The starting design is a 76-residue helical minibinder that lies against the strands and neighboring loops of its target, an HPF/RaiA family ribosome-associated protein from a Planctomycetota bacterium. All structures and outcomes here are model predictions, not experimental results.

Target sequence: MKITITHRHLTLTDEVKERIEQRVGVALGRFGDRIKQVSVKFMNGKTNGDAPEYLCVIEIELNKKLKVKAADRDVLSAMDLALEHATRSIAHSLTMESGRGLGGNH

Starting binder sequence: LREIIATAERFMRNGEIRGAWEYLLSLRRSGAISARTFRDLVRTALILAVRYEAHADEAVFDAMEDEGARPDNEDN

Predicted starting complex, target first:
Amino acid sequence: MKITITHRHLTLTDEVKERIEQRVGVALGRFGDRIKQVSVKFMNGKTNGDAPEYLCVIEIELNKKLKVKAADRDVLSAMDLALEHATRSIAHSLTMESGRGLGGNH
Amino acid sequence: LREIIATAERFMRNGEIRGAWEYLLSLRRSGAISARTFRDLVRTALILAVRYEAHADEAVFDAMEDEGARPDNEDN
């Protein structure tokens, strides 16, 4: 499982990057032989009257691509919310793999 | 800027990510906002789309994500 972290218009320290990789590894590791790549992307924005907020987009290359999104006022919190979405989407996708047997002809 | 953000938020409360995108595009095309301000507003609109769960149109979300991720200036 290869983890790629991309961030635009914000700076992530090496410590935060390591924590991101650790949390992704813990959350998705049990699916590890099924996951080819995980891309974690961050952006920041500012809404009216609020403190800065962060968008986290996670793309997971399984047998198909899955994409989940979350936003929060903290980078790691946004990522944790997105990881919750990702684990549910992966589990659902793996459950649905049963539909190929009767129609399969290469 | 507050009025522009409020307008984008109204679109997202109504589930209308394409409407918000086209609104911001019209402001950029008319010159009402700079390219940098446009990208900042696009990133803010993406956060609003996620907040209000208005991102079912993946093609629009992806186009906005690509624009919001563009670097501001590389000429220095």
């Amino acid at each position: 499982m290869k983890i790629t972290i991309t961030h635009r218009h914000l700076t992530l320290t090496d410590e935060v990057k390591e924590r991101i990789e650790q949390r992704v590894g813990v959350a998705l590791g049990r699916f590890g032989d099924r996951i080819k790549q995980v891309s974690v992307k961050f952006m920041n924005g500012k809404t009216n009257g609020d403190a800065p907020e962060y968008l986290c987009v996670i793309e997971i290359e399984l047998n198909k691509k899955l994409k989940v999104k979350a936003a929060d006022r903290d980078v790691l919190s946004a990522m944790d919310l997105a990881l919750e979405h990702a684990t549910r989407s992966i589990a659902h996708s793996l459950t649905m793999e049963s539909g190929r047997g009767l129609g399969g002809n290469h | 800027l507050r009025e522009i953000i409020a307008t984008a938020e109204r679109f997202m409360r109504n589930g209308e990510i394409r409407g918000a995108w086209e609104y911001l595009l019209s402001l950029r095309r008319s010159g009402a906002i700079s390219a940098r301000t446009f990208r900042d507003l696009v990133r803010t609109a993406l956060i609003l789309a996620v907040r209000y769960e208005a991102h079912a149109d993946e093609a629009v979300f992806d186009a906005m994500e690509d624009e919001g991720a563009r670097p501001d200036n590389e000429d220095n």

From the binder's third helix, Leu46, Ile47 and Val50 gather around target Leu55, while Arg43 hydrogen-bonds to target His9 and Arg51 pairs with target Glu53. From the fourth helix, Phe61 rests on target Val57, and Glu58, Asp62 and Glu65 form salt bridges with target Lys67 or Lys69. Each trial makes swaps in the baseline, the best design so far, and is compared with it.

How does a binder with F61Y and E65D compare with the baseline? It probably underperforms. Both swaps lie in the fourth helix. Binder Tyr61 keeps the contact with target Lys69 but loses Val57. The shorter Asp65 pairs with target Lys67 and Lys69, yet no longer reaches target Met43. Thinner nonpolar packing may be the cost, though neither swap is tested alone.

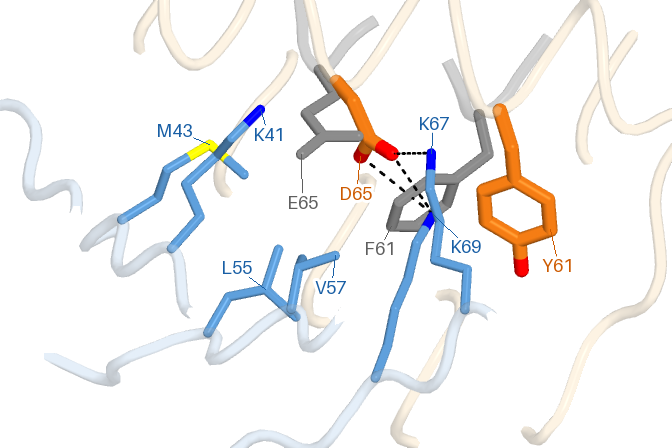
E65D and F61Y near target Met43, Val57, Lys67 and Lys69, with old side chains gray, new ones orange and target residues blue. Dashes in these pictures mark polar contacts in a single prediction; a bond that most other predictions lack is treated as absent in the text.

Do A6I and A69L reduce binding to the target? No, predicted binding holds. Binder Ile6, in the first helix, makes no lasting contact. In the fourth helix, Ala69 only grazes target Arg8 and Met43, whereas Leu69 lies against both and adds a backbone hydrogen bond to Arg8. Binder Arg2 meanwhile lets go of target Asn48. With no net gain, neither swap is kept.

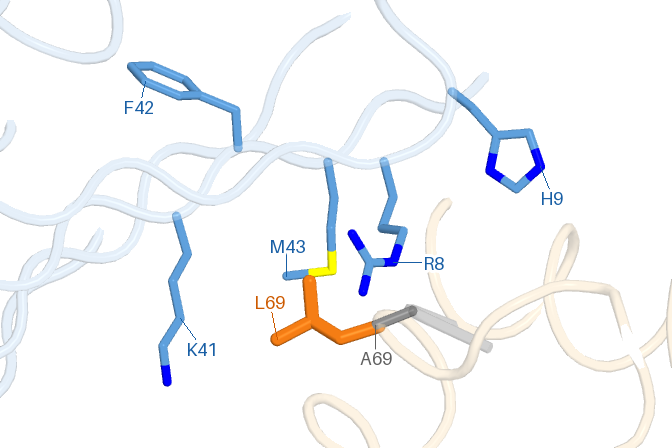
A69L beside target Arg8, His9 and Met43.

What happens to binding with I47L and E65W? It likely goes up. Binder Leu47 covers target Gly45, Glu53 and Leu55 much as isoleucine does, dropping only Tyr54. Binder Trp65 gives up a salt bridge to target Lys67, but removes a negative charge from beside target Glu59 and spreads its ring over target Lys41, Phe42, Met43, Leu55 and Val57. That broad cover plausibly helps, although the trial cannot divide the credit. Both swaps enter the baseline.

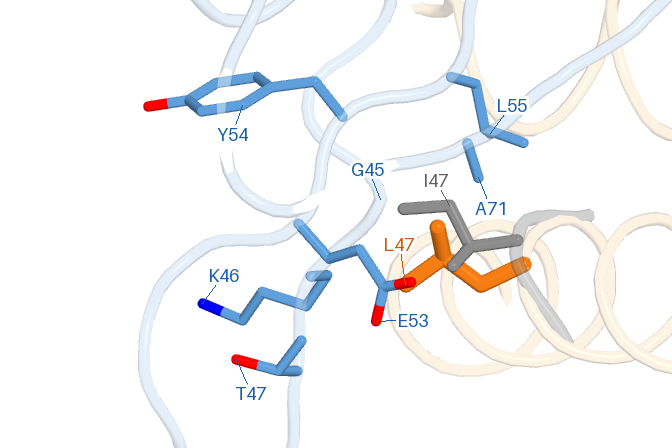
I47L among target Gly45, Glu53, Tyr54 and Leu55.

With V50I and E58A, does the binder become less sticky? No, it is predicted to be about equally sticky. Binder Ile50 meets the same target residues as valine: Leu55, Lys69, Ala70 and Ala71. Binder Ala58 forfeits the salt bridges to target Lys67 and Lys69, which suggests they are dispensable, as ion pairs exposed to water often are. The baseline stays.

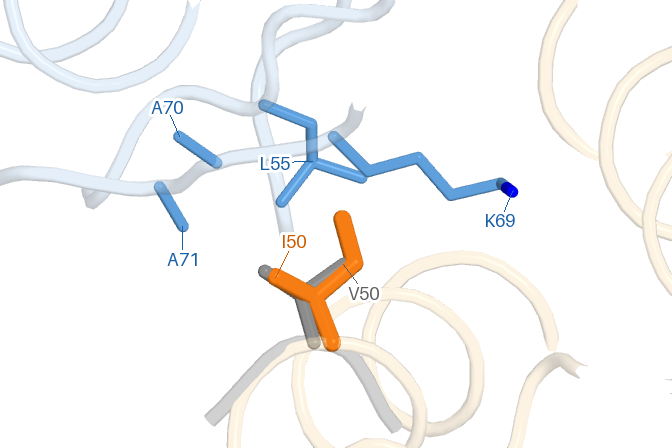
V50I facing target Leu55, Lys69, Ala70 and Ala71.

If H55D and F61Y were made, would the binder lose grip? No, its modelled grip stays about the same. In the loop before the fourth helix, Asp55 keeps histidine's hold on target Lys69 and adds a salt bridge. Binder Tyr61 again loses target Val57, so that loss is either minor or offset by the new charge pair. Neither swap is carried forward.

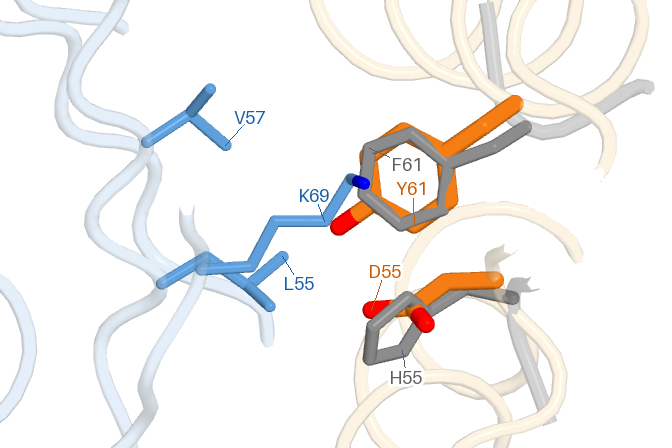
F61Y and H55D with target Leu55, Val57 and Lys69.

In what direction, if any, would H55D and D72Q move binding? Neither way; it is expected to stay put. Binder Asp55 again pairs with target Lys69, while Gln72, in the binder's tail, loses only a faint contact with target His9. The extra salt bridge brings no evident gain even with binder Phe61 intact, and the baseline is unchanged.

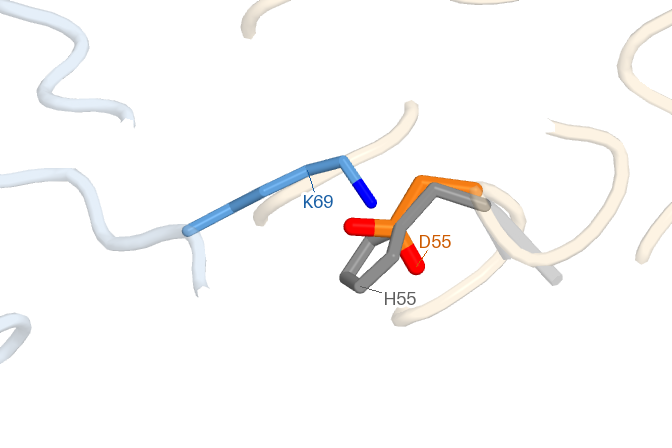
H55D next to target Lys69.

How does the variant with H55G and G68P measure up to the baseline? It probably falls short. Binder Gly55 has a backbone hydrogen bond to target Lys69 but no side chain to lay against it. Pro68, in the fourth helix, meets target Met43, but the backbone bonds from binder positions 68 and 70 to target His9 disappear. Proline may distort the helix end, and glycine may loosen the loop.

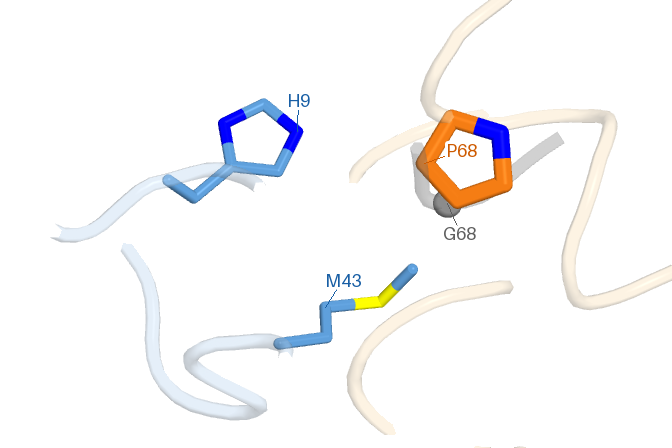
G68P near target His9 and Met43.

Do A69G and D72N weaken binding? No, computed binding holds. Without its methyl group, binder position 69 only skims target Arg8, and Asn72 is as marginal to target His9 as aspartate is. Binder Leu46 also slips off target Leu55. Neither replaced side chain appears essential, and the baseline stands.

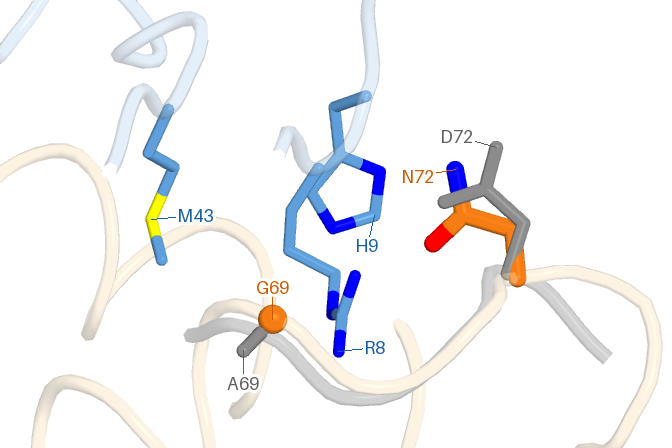
A69G and D72N with target Arg8, His9 and Met43.

What becomes of binding with L47S and R70E? It likely goes down. Binder Ser47 is too small to fill leucine's place against target Gly45, Glu53 and Leu55. In the binder's tail, Glu70 preserves the backbone hydrogen bond to target His9. Lost packing at position 47 is therefore the more visible cause, though the charge reversal at 70 could contribute.

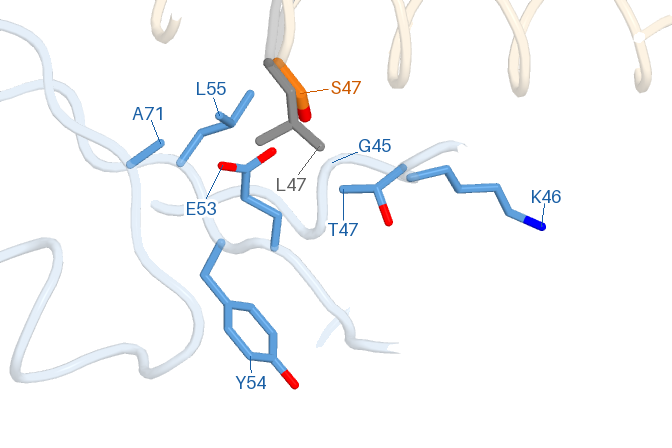
L47S among target Gly45, Lys46, Glu53 and Leu55.

With R2Q and E58L, is the binder less sticky toward the target? Yes, it is predicted to be far less sticky. The variant cannot be placed reliably on the target, so its contacts are unknown. In the baseline, Arg2 of the first helix hardly reaches target Asn48, and Glu58 pairs with target Lys67 and Lys69. Since the E58A variant tolerates losing those bridges, the contacts do not explain so large a drop.

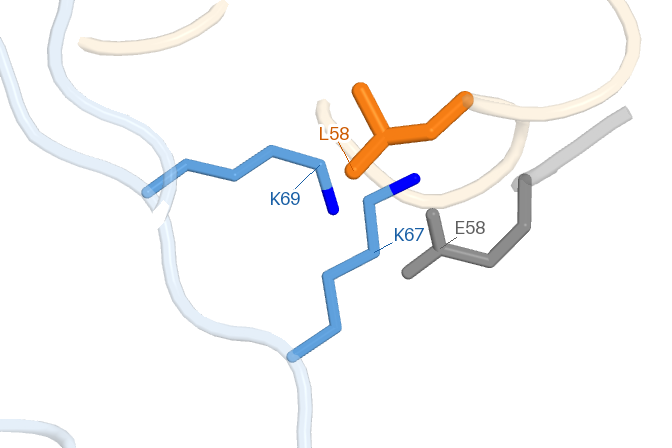
E58L laid onto the baseline's pose, beside target Lys67 and Lys69.

Would a binder carrying W65H and A69L lose grip? Yes, its predicted grip loosens. Binder His65 still touches target Lys41, Met43 and Val57, but its smaller ring misses Phe42 and Leu55. Binder Leu69 gains target Met43 and a backbone bond to Arg8. Because A69L is tolerated in an earlier trial, the loss of tryptophan is the likelier cause.

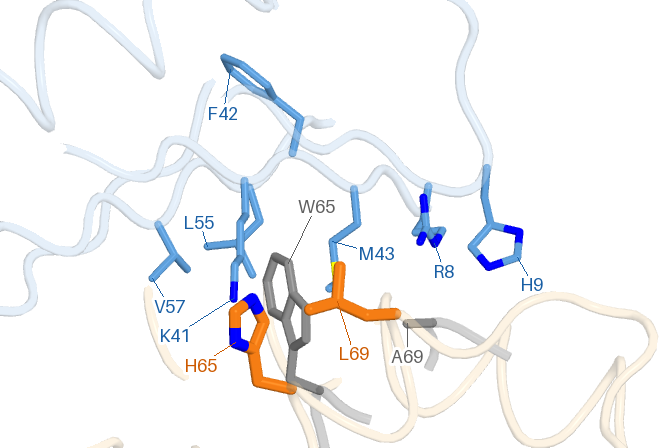
W65H and A69L with target Arg8, Phe42, Met43, Leu55 and Val57.

Which way, if any, would L47E and A69S move binding? Sharply downward, by prediction. No dependable arrangement of the complex emerges. Binder Glu47 would put a negative charge where leucine lies against target Leu55 and Glu53, plausibly losing nonpolar contact while repelling the acid. Binder Ser69 replaces an alanine touching target Arg8, but that position accepts glycine and leucine, so it is less suspect.

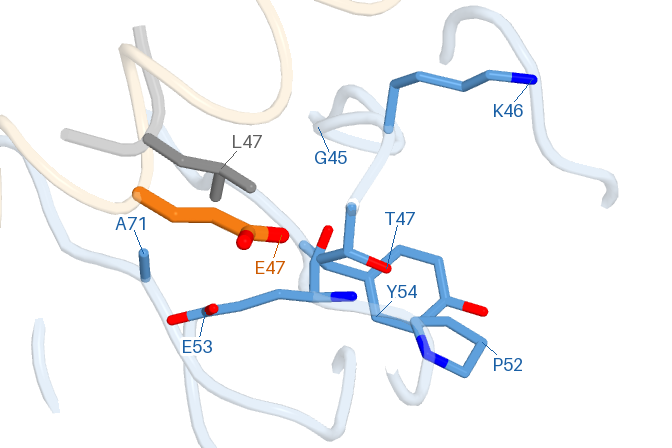
L47E laid onto the baseline's pose, near target Gly45, Glu53 and Tyr54.

How does a binder with L47R and D72N fare against the baseline? It probably does worse. Although arginine could in principle pair with target Glu53, binder Arg47 forms no such bridge and merely brushes target Thr47 and Leu55. Binder Asn72 remains at the fringe of target His9, as in an earlier neutral trial. Position 47 thus seems to need nonpolar bulk more than either charge.

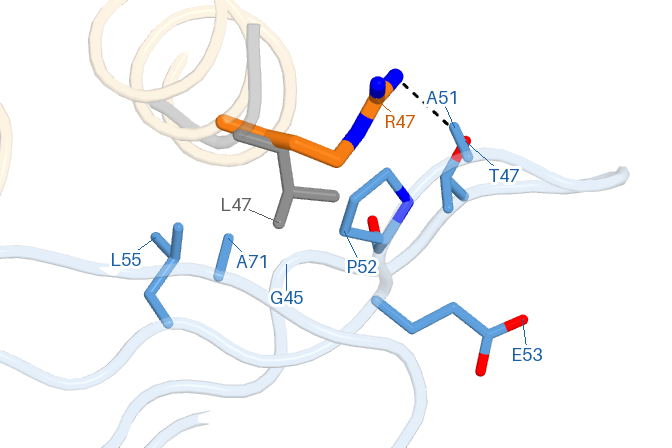
L47R near target Thr47, Glu53 and Leu55.

Do D40E and E74A reduce binding? No, they are predicted to increase it. In the third helix, the longer Glu40 shifts its contact from target Lys46 to Thr47. Binder Thr44 gains a hydrogen bond to the backbone of target Gly45, while binder Arg43 loses one to that of target Asn44. Tail position 74 has no stable contact before or after. A better fit along the target loop is possible, but the cause is unclear. Both swaps join the baseline.

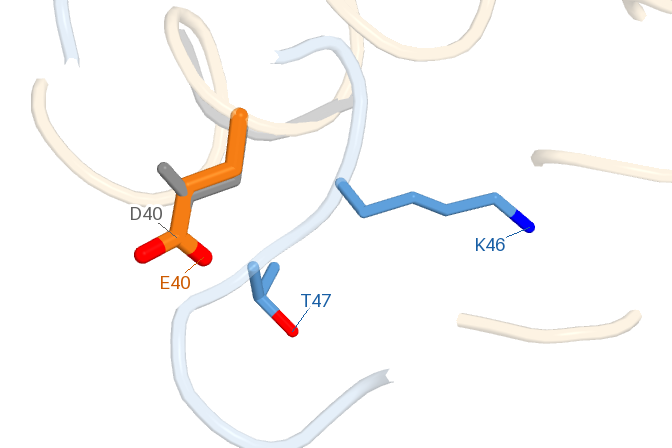
D40E beside target Lys46 and Thr47.

What happens to binding in the variant with R43M and W65E? It likely falls steeply. Binder Met43 still lies against the target's His9 and Met43, but lacks arginine's hydrogen bond to His9. Binder Glu65 regains the salt bridge to target Lys67, yet of the patch under tryptophan it keeps only target Met43. Binder Thr44 also loses its bonds to target Gly45. Weakening both helices' contacts at once may explain the size of the fall.

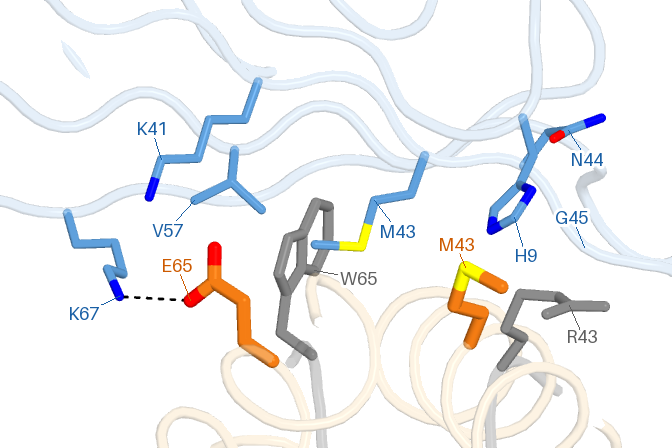
W65E and R43M with target His9, Met43, Val57 and Lys67.

Do V50L and F61H make the binder less sticky? Yes, it is expected to be less sticky. Binder Leu50 trades target Leu55 for Ala71, His61 loses target Val57, and binder His55 releases target Lys69. Since an F61Y variant gives up Val57 without a net penalty, the shift away from Leu55 or histidine's greater polarity may matter more.

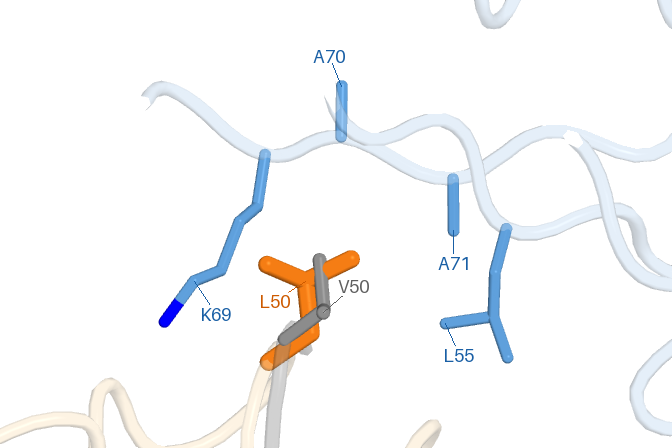
V50L facing target Leu55, Lys69, Ala70 and Ala71.

If N14R and R70Y were made, would the binder lose grip? No, its modelled grip would tighten. Position 14, in the first helix, has no lasting target contact with either side chain. Binder Tyr70 keeps the same backbone bond to target His9 as arginine, and binder Glu40 leaves target Thr47. These contacts do not account for the gain. Both swaps are kept.

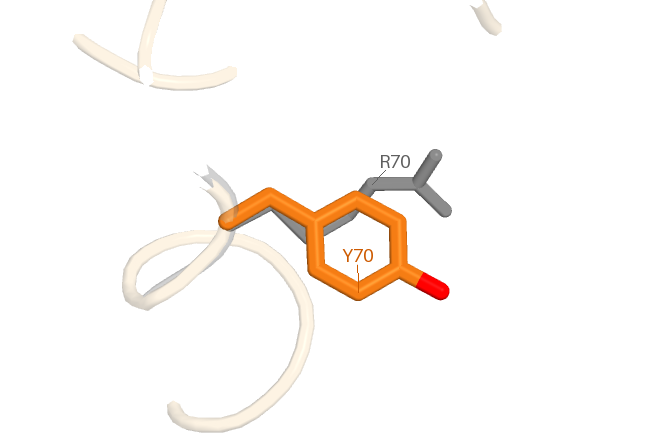
R70Y, with no target residue close enough to be drawn.

The best design overall carries N14R, D40E, I47L, E65W, R70Y and E74A. It is predicted to bind far better than the starting design, and its interface is modelled with confidence.

Final binder sequence: LREIIATAERFMRRGEIRGAWEYLLSLRRSGAISARTFRELVRTALLLAVRYEAHADEAVFDAMWDEGAYPDNADN

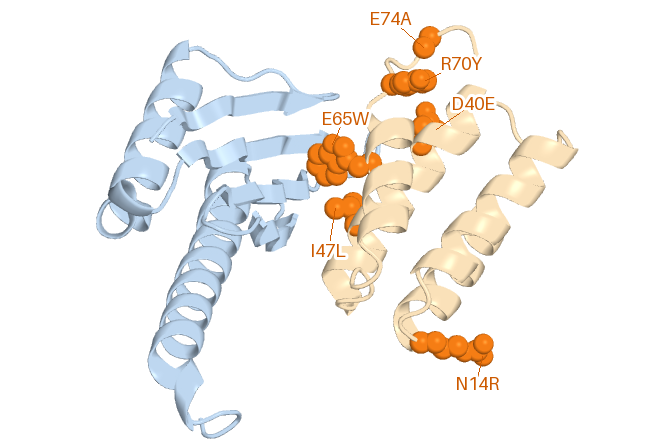
The final complex, with the target pale blue, the binder pale orange and side chains that differ from the start as orange spheres.

For this target, the predictions favor nonpolar cover over its Met43, Leu55 and Val57. On the binder, that means a large aromatic ring at 65, leucine at 47, and valine or isoleucine at 50, supported by Leu46 and Phe61. Around this core, the favored design holds target His9 through Arg43 and the backbone at 68 and 70, bonds Thr44 to target Gly45, and pairs Arg51 with target Glu53. Glu40 with Ala74, and Arg14 with Tyr70, are favored as pairs, for uncertain reasons.

Binder acids at 58 and 62 complement target Lys67 and Lys69, but an extra salt bridge there brings no predicted gain. The swaps to avoid, each judged alongside a second swap, are a small polar or charged residue at 47, a smaller or acidic residue in place of Trp65, and the combinations H55G with G68P, V50L with F61H, and especially R2Q with E58L or R43M with W65E.